# Nanobody mutations against a TfoX C-terminal domain-containing protein

The target is a TfoX C-terminal domain-containing protein from Alienimonas: MSDLATLPHLDETAVRLLKKAGIDSAAALREAGAADAFNAVKAHGLQPSEDLLWAIEGALTGTEPHDLSADRRNDLLHQTGELLS

The starting nanobody, numbered sequentially along its chain: QVQLQQSGGGLVQAGGSLRLSCAASGRTSSYGNVGWFRQAPGKEREFVGGIYGSRSFTTYADSVRGRFTISRDDAKATVYLQMNSLKPEDTAVYYCATVNYVSGGSSSGYYLIWGQGTQVTVSS

Structure prediction before any mutation:
Amino acid sequence: MSDLATLPHLDETAVRLLKKAGIDSAAALREAGAADAFNAVKAHGLQPSEDLLWAIEGALTGTEPHDLSADRRNDLLHQTGELLS
Amino acid sequence: QVQLQQSGGGLVQAGGSLRLSCAASGRTSSYGNVGWFRQAPGKEREFVGGIYGSRSFTTYADSVRGRFTISRDDAKATVYLQMNSLKPEDTAVYYCATVNYVSGGSSSGYYLIWGQGTQVTVSS
């Protein structure tokens, strides 16, 4: 049973990508954190957009993706290689 | 570019253990994100497990969970797949792969770099 679909801000596409990457529960997603979960999706060759990264962080923190601070976004971009320098 | 050199593997009796290595060389900011895959004859390639990020978060396919462990040695730029309690159905060519970025900017494309493959054969 997957409870990912019960988290806020994760649509059906996001849930499908996370499951394909081996993250199939809210507990597993919380253990991973947004950066590592996004990286797992990338390591499967699934080509996620940055919108997935924001959606995961929003789901884990209960924050609207658009309300994530610039500092937090930059930190996540750096951790995932989406911002390398 | 990034190159992945695999080692380990071979023939082992059911119930035995093997350790596979995947050593990275070259330039990559993404060495920290490595997946292991396997392909048995006549079957599609399937995910085995992966290790991601500076915290070494790991995931495993259900078929290997509890028997396989992935670890990383950053000093050697090497990822290991420790396979315990091996079964004949684990027989396959095992591949490691890592994410390689086309450029240093965000939203740029990326692609997987694959190791050359390592045969694992588990006899009953």

All structures and binding outcomes here are computed predictions, not measurements.

## 1. Val99→Ile, Tyr101→Met

These CDR3 mutations were predicted to be advantageous. Ile99 lay against target Lys42 and Ala43, as valine had. Met101 gave up tyrosine's hydrogen bonds to target Lys42 and the Thr80 backbone, kept Gly81 and reached Leu84. Nonpolar contact may have outweighed the lost bonds. This candidate became the running best.

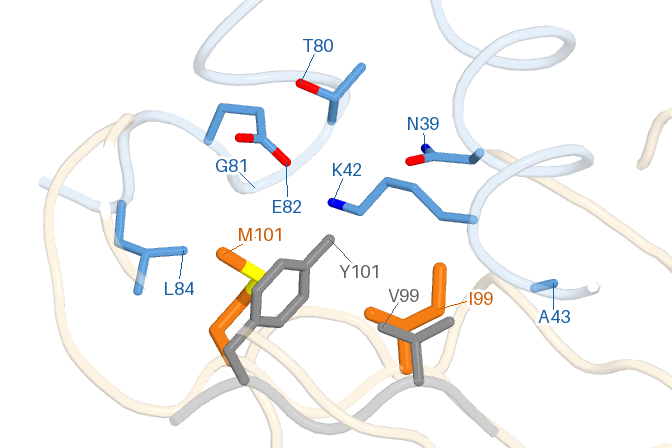
Tyr101→Met and Val99→Ile near target Lys42, Ala43 and Leu84, with old side chains gray, new ones orange and target residues blue. Here and below, any dashes link polar atoms that lie close in one sampled model; the text follows the consensus of the predictions, so the two can differ.

## 2. Ser29→Arg, Tyr52→Phe, Phe57→Tyr, Thr59→Gly

The candidate was predicted to bind worse, and it adopted a different pose. In CDR2, Tyr57 left target Ile23, Glu31 and Ala32 for Asn39, Ala40 and Ala43, while Phe52 moved toward Lys42. Gly59 lost threonine's contact with target Gly22, and position 29 stayed unengaged. Leaving the Ile23 patch may have been costly.

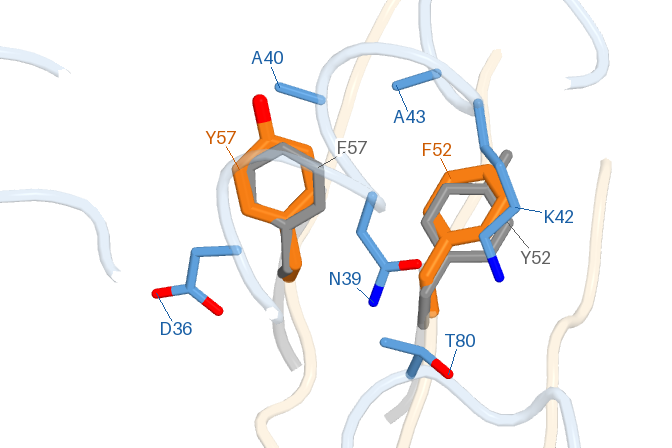
Phe57→Tyr and Tyr52→Phe near target Asp36, Asn39 and Ala43, with the old binder laid onto the new pose.

## 3. Ser29→Arg, Tyr52→Asp

A large predicted loss followed, with no reliable pose. Binder Tyr52 had covered target Ala40 and Ala43. Aspartate would put a negative charge beside those methyl groups and near target Asp36, making it a likelier culprit than the change at noncontacting position 29.

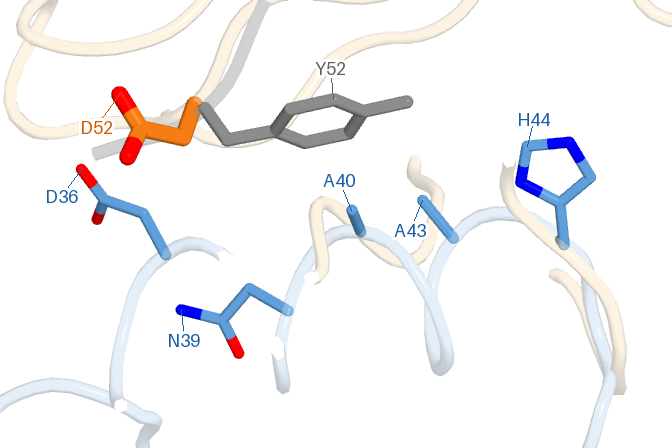
Tyr52→Asp near target Asp36, Ala40 and Ala43, laid onto the earlier pose.

## 4. Gly53→Ala, Ile99→Val, Ser106→Arg, Leu112→Ile

This set was predicted to be severely damaging and gave no convincing complex. Binder Ile99 and Leu112 had both rested on target Ala43, so reshaping them together may have loosened the fit. Gly53 had only grazed target Asp36, and Ser106 target Glu82 and Leu83. Arginine's possible attraction to Glu82 did not rescue the combination.

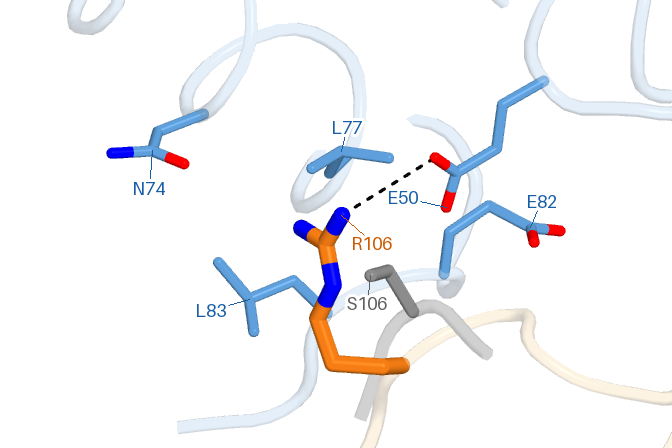
Ser106→Arg near target Glu50, Glu82 and Leu83.

## 5. Thr59→Ala, Leu112→Phe

Predicted binding fell sharply, and the pose became uncertain. Binder Thr59 had touched target Gly22, and Leu112 target Ala43. Alanine offers less surface and no hydroxyl, while phenylalanine might crowd a space that suited leucine. Either could have been responsible.

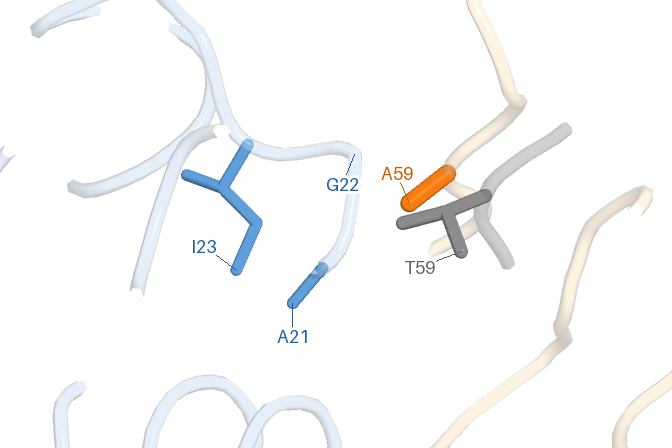
Thr59→Ala beside target Ala21, Gly22 and Ile23.

## 6. Tyr52→Arg, Phe57→Arg, Gly104→Tyr, Leu112→Phe

The candidate was predicted to bind far worse, without a dependable pose. Binder Phe57 had spanned target Ile23, Glu31, Ala32 and Asp36, with Tyr52 over Ala40 and Ala43. Arginines might seem suited to the acidic residues, but the rings probably fitted the surrounding nonpolar surface better. Phe112 and the replacement of Gly104, which had brushed target Leu84, complicated that reading.

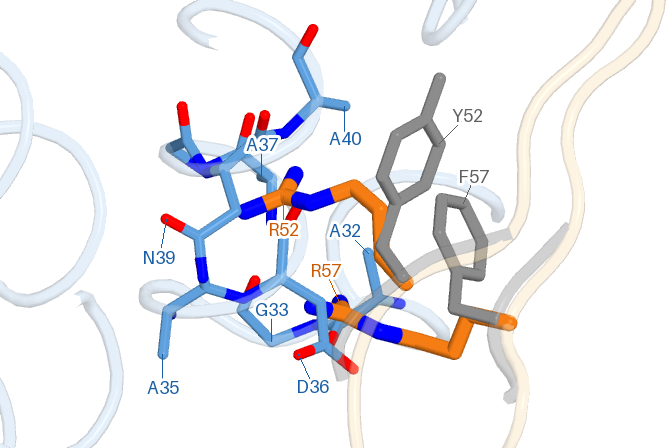
Phe57→Arg and Tyr52→Arg near target Ala32, Asp36 and Ala40, laid onto the earlier pose.

## 7. Ile99→Leu, Met101→Phe, Gly104→Tyr, Tyr111→Asp

Together these brought a predicted gain. Leu99 added target Asn39 to its Lys42 and Ala43 contacts, and Phe101 added Thr80 to Gly81 and Leu84. Elsewhere, binder Tyr52 reached target Asp36, and Thr59 hydrogen-bonded to the Gly22 backbone. Tyr104 and Asp111 made no lasting contact, so broader packing seemed the likeliest explanation. All four mutations entered the running best.

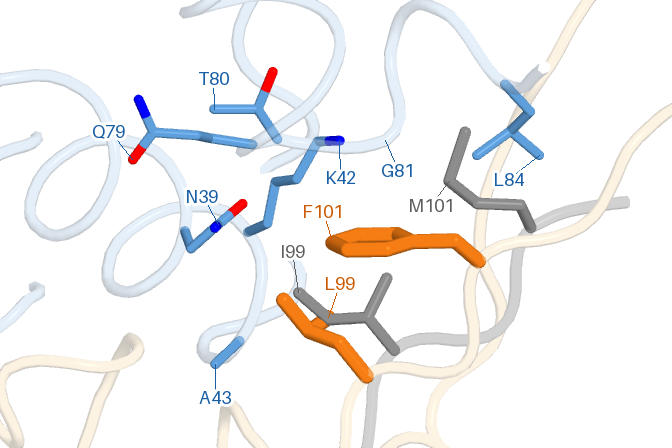
Met101→Phe and Ile99→Leu near target Asn39, Lys42, Thr80 and Leu84.

## 8. Arg55→Lys, Leu99→Phe

The pair was predicted to be highly damaging, leaving no credible pose. Binder Arg55 had formed a salt bridge with target Asp36 and hydrogen bonds to the Glu31 and Ala32 backbone. Lysine keeps the charge but lacks arginine's broad array of donors. Phe99 may also have been too bulky against target Asn39, Lys42 and Ala43.

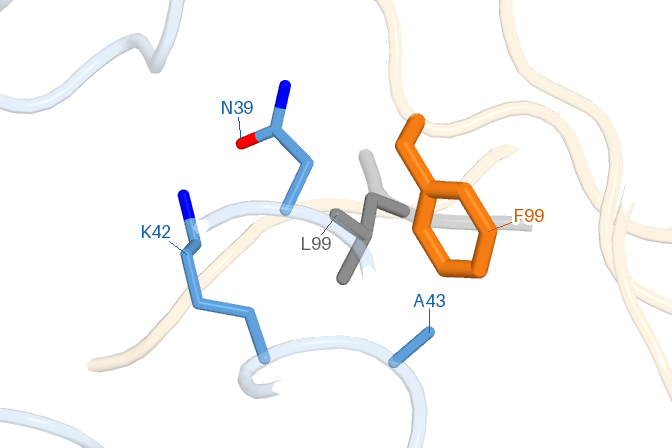
Leu99→Phe beside target Asn39, Lys42 and Ala43.

## 9. Phe57→Met, Leu99→Phe, Tyr110→Arg, Leu112→Phe

The result was a steep predicted loss and an unresolved pose. Binder Tyr110 had leaned on target Lys42 and bonded to its backbone, so arginine risked charge repulsion. Met57 removed the ring from the target's Ile23 patch, and the new phenylalanines may have crowded Ala43.

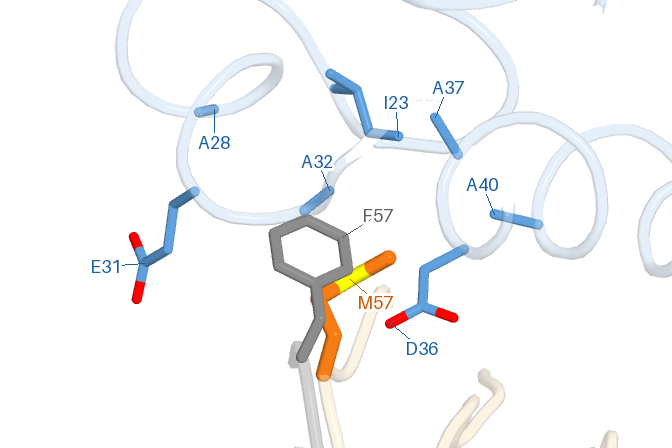
Phe57→Met near target Ile23, Glu31, Ala32 and Asp36.

## 10. Tyr31→Phe, Val34→Ile, Leu99→Ile, Phe101→Tyr

This candidate was predicted to bind much worse. Tyr101 regained its hydrogen bond to the target's Thr80 backbone but lost Leu84. Ile99 let go of target Asn39, and Tyr52 of Asp36, although framework Phe37 picked up His44. Neither CDR1 position had steady contact before or after. Packing again seemed more valuable than the hydroxyl at 101, though these shifts hardly explained so large a drop.

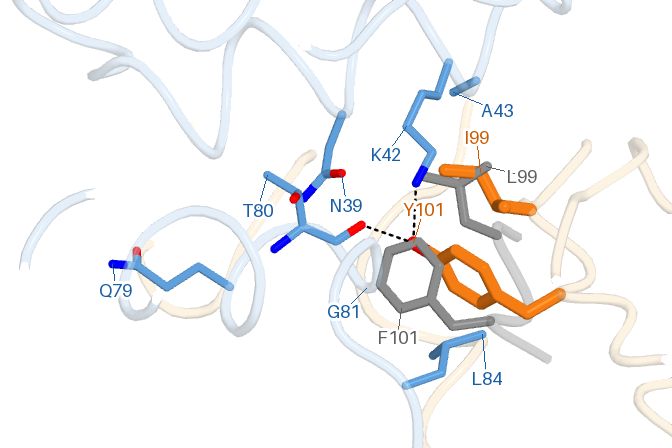
Phe101→Tyr and Leu99→Ile near target Asn39, Thr80, Gly81 and Leu84.

## 11. Leu99→Ile, Ser107→Gly

These mutations were predicted to be advantageous, and the pose shifted. Ile99 only skimmed target Ala43, and position 107 still had no steady partner. Framework Phe47 gained target Ala43, while Thr59 left Gly22 to pack against and hydrogen-bond with His44. Binder Asn33 lost target Asn39.

Glycine's flexibility may have let CDR3 settle differently. Leu99→Ile had also appeared in candidate 10, so its value probably depended on context. Both mutations joined the running best.

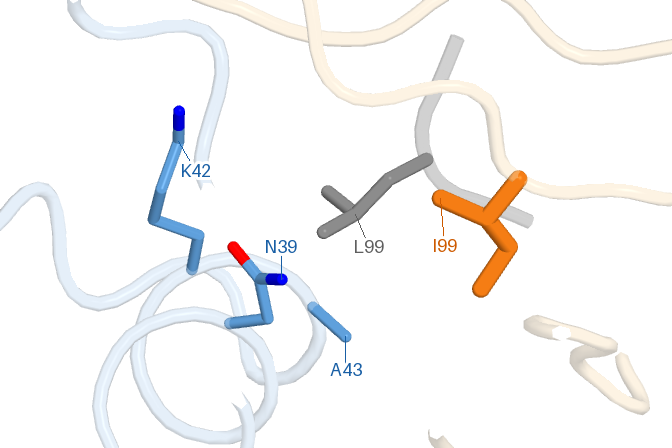
Leu99→Ile near target Asn39, Lys42 and Ala43.

## 12. Phe57→Leu, Ser108→Asp

A heavy predicted loss resulted, with no trustworthy pose. Binder Ser108 had hydrogen-bonded to target Glu82, which aspartate would tend to repel. Leucine stayed hydrophobic but lacked the flat face that Phe57 had presented to target Ile23, Glu31 and Ala32.

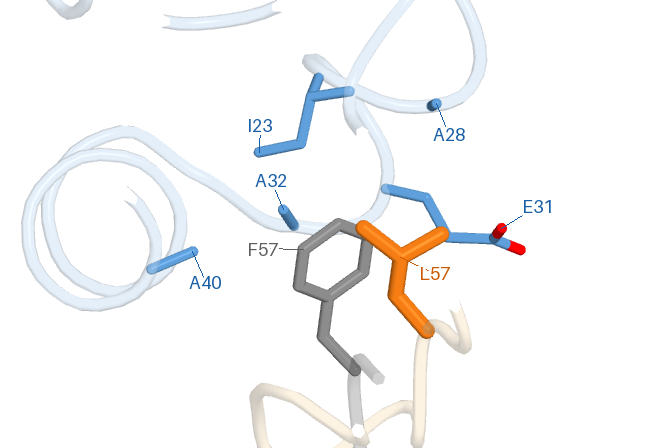
Phe57→Leu near target Ile23, Glu31 and Ala32.

## 13. Gly32→Leu, Val102→Tyr

The pair was predicted to be damaging. Where valine had grazed target Gly81, Tyr102 made backbone hydrogen bonds with Lys42 and Thr80. However, binder Ser103 lost its backbone bond to target Gly81, Ser108 its bond to Glu82, and Thr59 its packing on His44. Leu32 stayed unengaged. The new bonds apparently did not repay those losses.

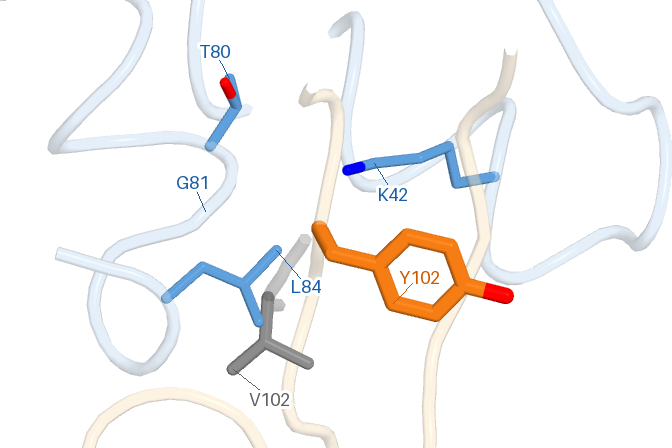
Val102→Tyr near target Lys42, Thr80 and Gly81.

## 14. Tyr52→His, Arg55→Phe, Ile99→Thr, Tyr110→Thr

Binding was predicted to be far worse, and no pose was well supported. Phe55 could not reproduce arginine's bonds to the target's Glu31 and Ala32 backbone. Binder positions 52, 99 and 110 had all bordered target Ala43, so smaller or more polar replacements probably left it poorly covered.

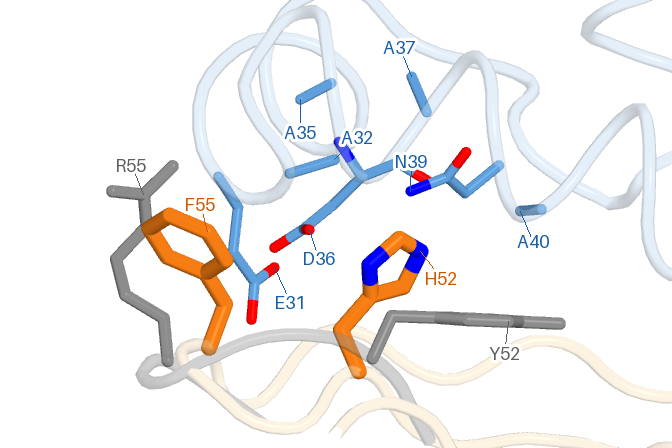
Tyr52→His and Arg55→Phe near target Glu31, Ala32, Asp36 and Ala40, laid onto the earlier pose.

## 15. Tyr52→Trp, Tyr110→His

This combination was predicted to be strongly damaging. Trp52 retained target Asp36, Ala40 and Ala43, but His110 lost tyrosine's hold on Lys42 and Ala43. Binder Phe57 also slipped off target Glu31, while Phe101 gained a backbone bond to Gly81. The lost packing at 110 was the clearest suspect, though tryptophan's bulk may have contributed.

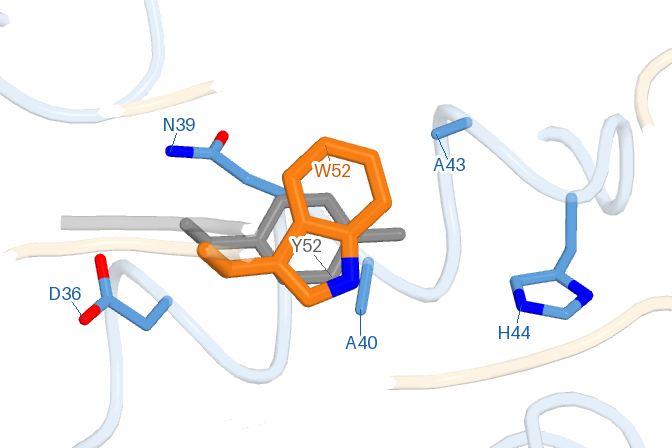
Tyr52→Trp near target Asp36, Ala40 and Ala43.

## 16. Tyr52→Phe, Gly107→Pro

The outcome was a predicted loss. Phe52 kept target Ala40 and Ala43 but not Asp36. Pro107 had no steady partner, yet may have stiffened CDR3, where Ser103 lost its bond to target Gly81. Binder Phe57 traded target Glu31 for Ala40, and Thr59 gave up packing on His44 while bonding to the Ala21 backbone.

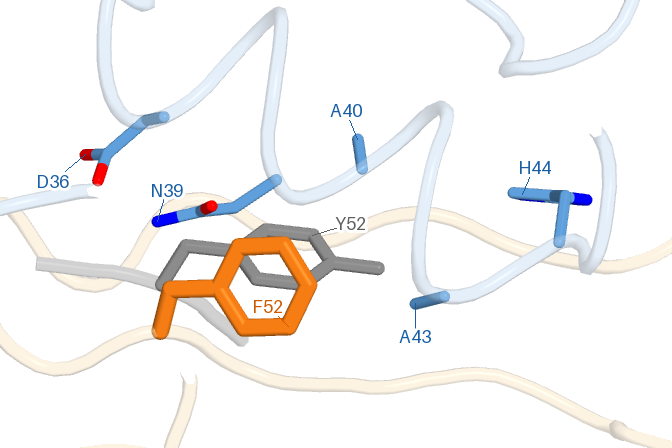
Tyr52→Phe near target Asp36, Ala40 and Ala43.

## 17. Phe57→Glu, Thr59→Tyr

These CDR2 mutations were predicted to bind much worse and yielded no clear pose. Glu57 would bring a negative charge to target Glu31 while uncovering Ile23 and Ala32. The much longer Tyr59 was unlikely to preserve threonine's hydrogen bond to target His44.

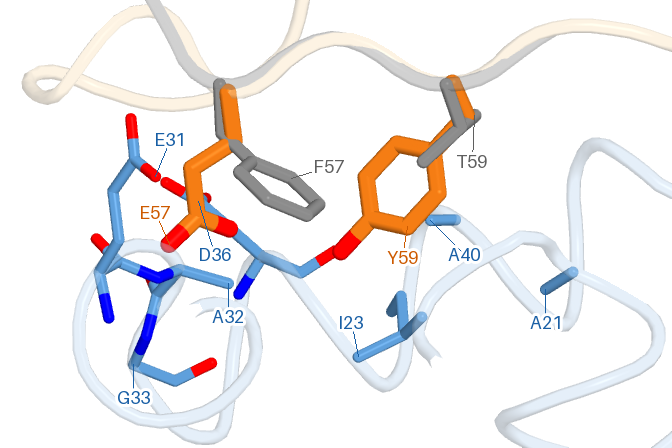
Thr59→Tyr and Phe57→Glu near target Ala21, Ile23 and Glu31, laid onto the earlier pose.

## 18. Ile99→Val, Ser103→Asn

The pair produced a large predicted loss, with no secure pose. Binder Ser103 had nestled against target Glu82 and formed a backbone bond with Gly81, a fit that asparagine might disturb. Ile99 had only lightly touched target Ala43, so direct contacts said little about valine's role.

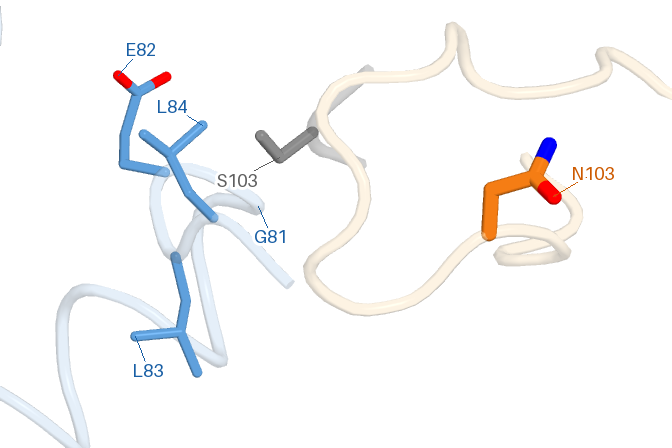
Ser103→Asn near target Gly81 and Glu82, laid onto the earlier pose.

## 19. Tyr52→Pro, Phe57→Lys, Ser103→Arg, Gly105→Asp

The set was predicted to be severely damaging, and the binder could not be placed reliably. It removed both CDR2 rings from the target surface spanning Ile23 to Ala43, and proline may have distorted the loop. Arg103 added bulk beside target Gly81 and Glu82, while position 105 had lacked steady contact.

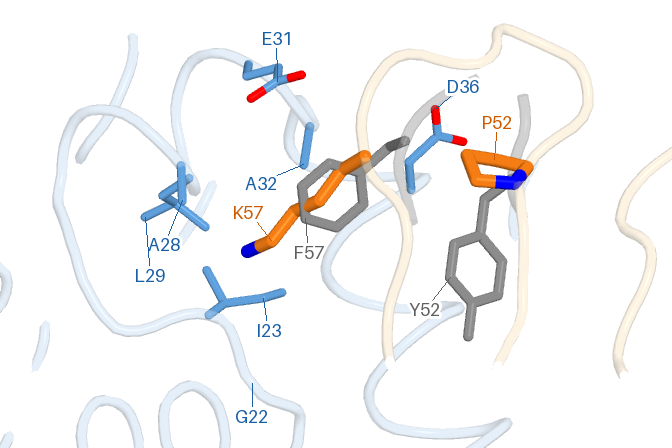
Phe57→Lys and Tyr52→Pro near target Ile23, Glu31, Ala32 and Asp36, laid onto the earlier pose.

## The best design and what the target favors

Candidate 11 was the overall best: QVQLQQSGGGLVQAGGSLRLSCAASGRTSSYGNVGWFRQAPGKEREFVGGIYGSRSFTTYADSVRGRFTISRDDAKATVYLQMNSLKPEDTAVYYCATINFVSYGSGSGYDLIWGQGTQVTVSS

It carried Val99→Ile, Tyr101→Phe, Gly104→Tyr, Ser107→Gly and Tyr111→Asp. It was predicted to bind far better than the starting nanobody, with moderate confidence in the modeled interface.

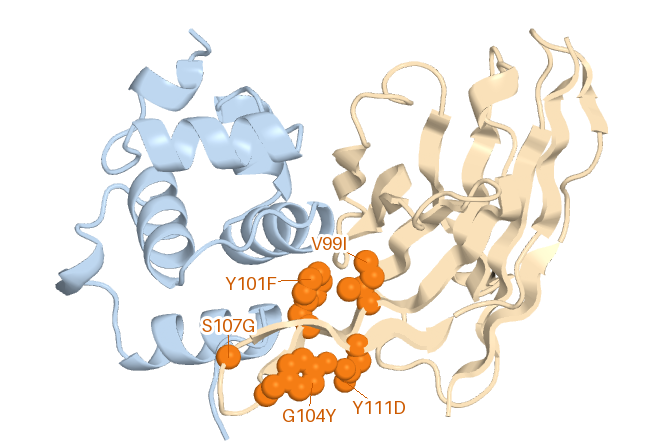
The final complex, with the target pale blue, the binder pale orange and side chains that differ from the start as orange spheres.

No mutation was tested alone, so individual preferences remain inferences. The predictions favor aromatic cover of the target's helices: binder Phe57 on Ile23, Glu31 and Ala32, Tyr52 on Asp36, Ala40 and Ala43, Tyr110 on Lys42 and Ala43, and Phe47 on Ala43 and His44. Position 101 appears to suit phenylalanine, which ended up against target Asn39 and Lys42, and position 99 isoleucine or leucine.

The favored polar contacts join binder Arg55 to the target's Glu31 and Ala32 backbone, Thr59 to His44, Ser103 to the Gly81 backbone and Ser108 to Glu82, with a flexible glycine at binder position 107. The predictions argue against charges replacing the rings at binder positions 52, 57 and 110, phenylalanine at 99 or 112, an acid facing target Glu82, and new hydrogen bonds that come at the expense of packing.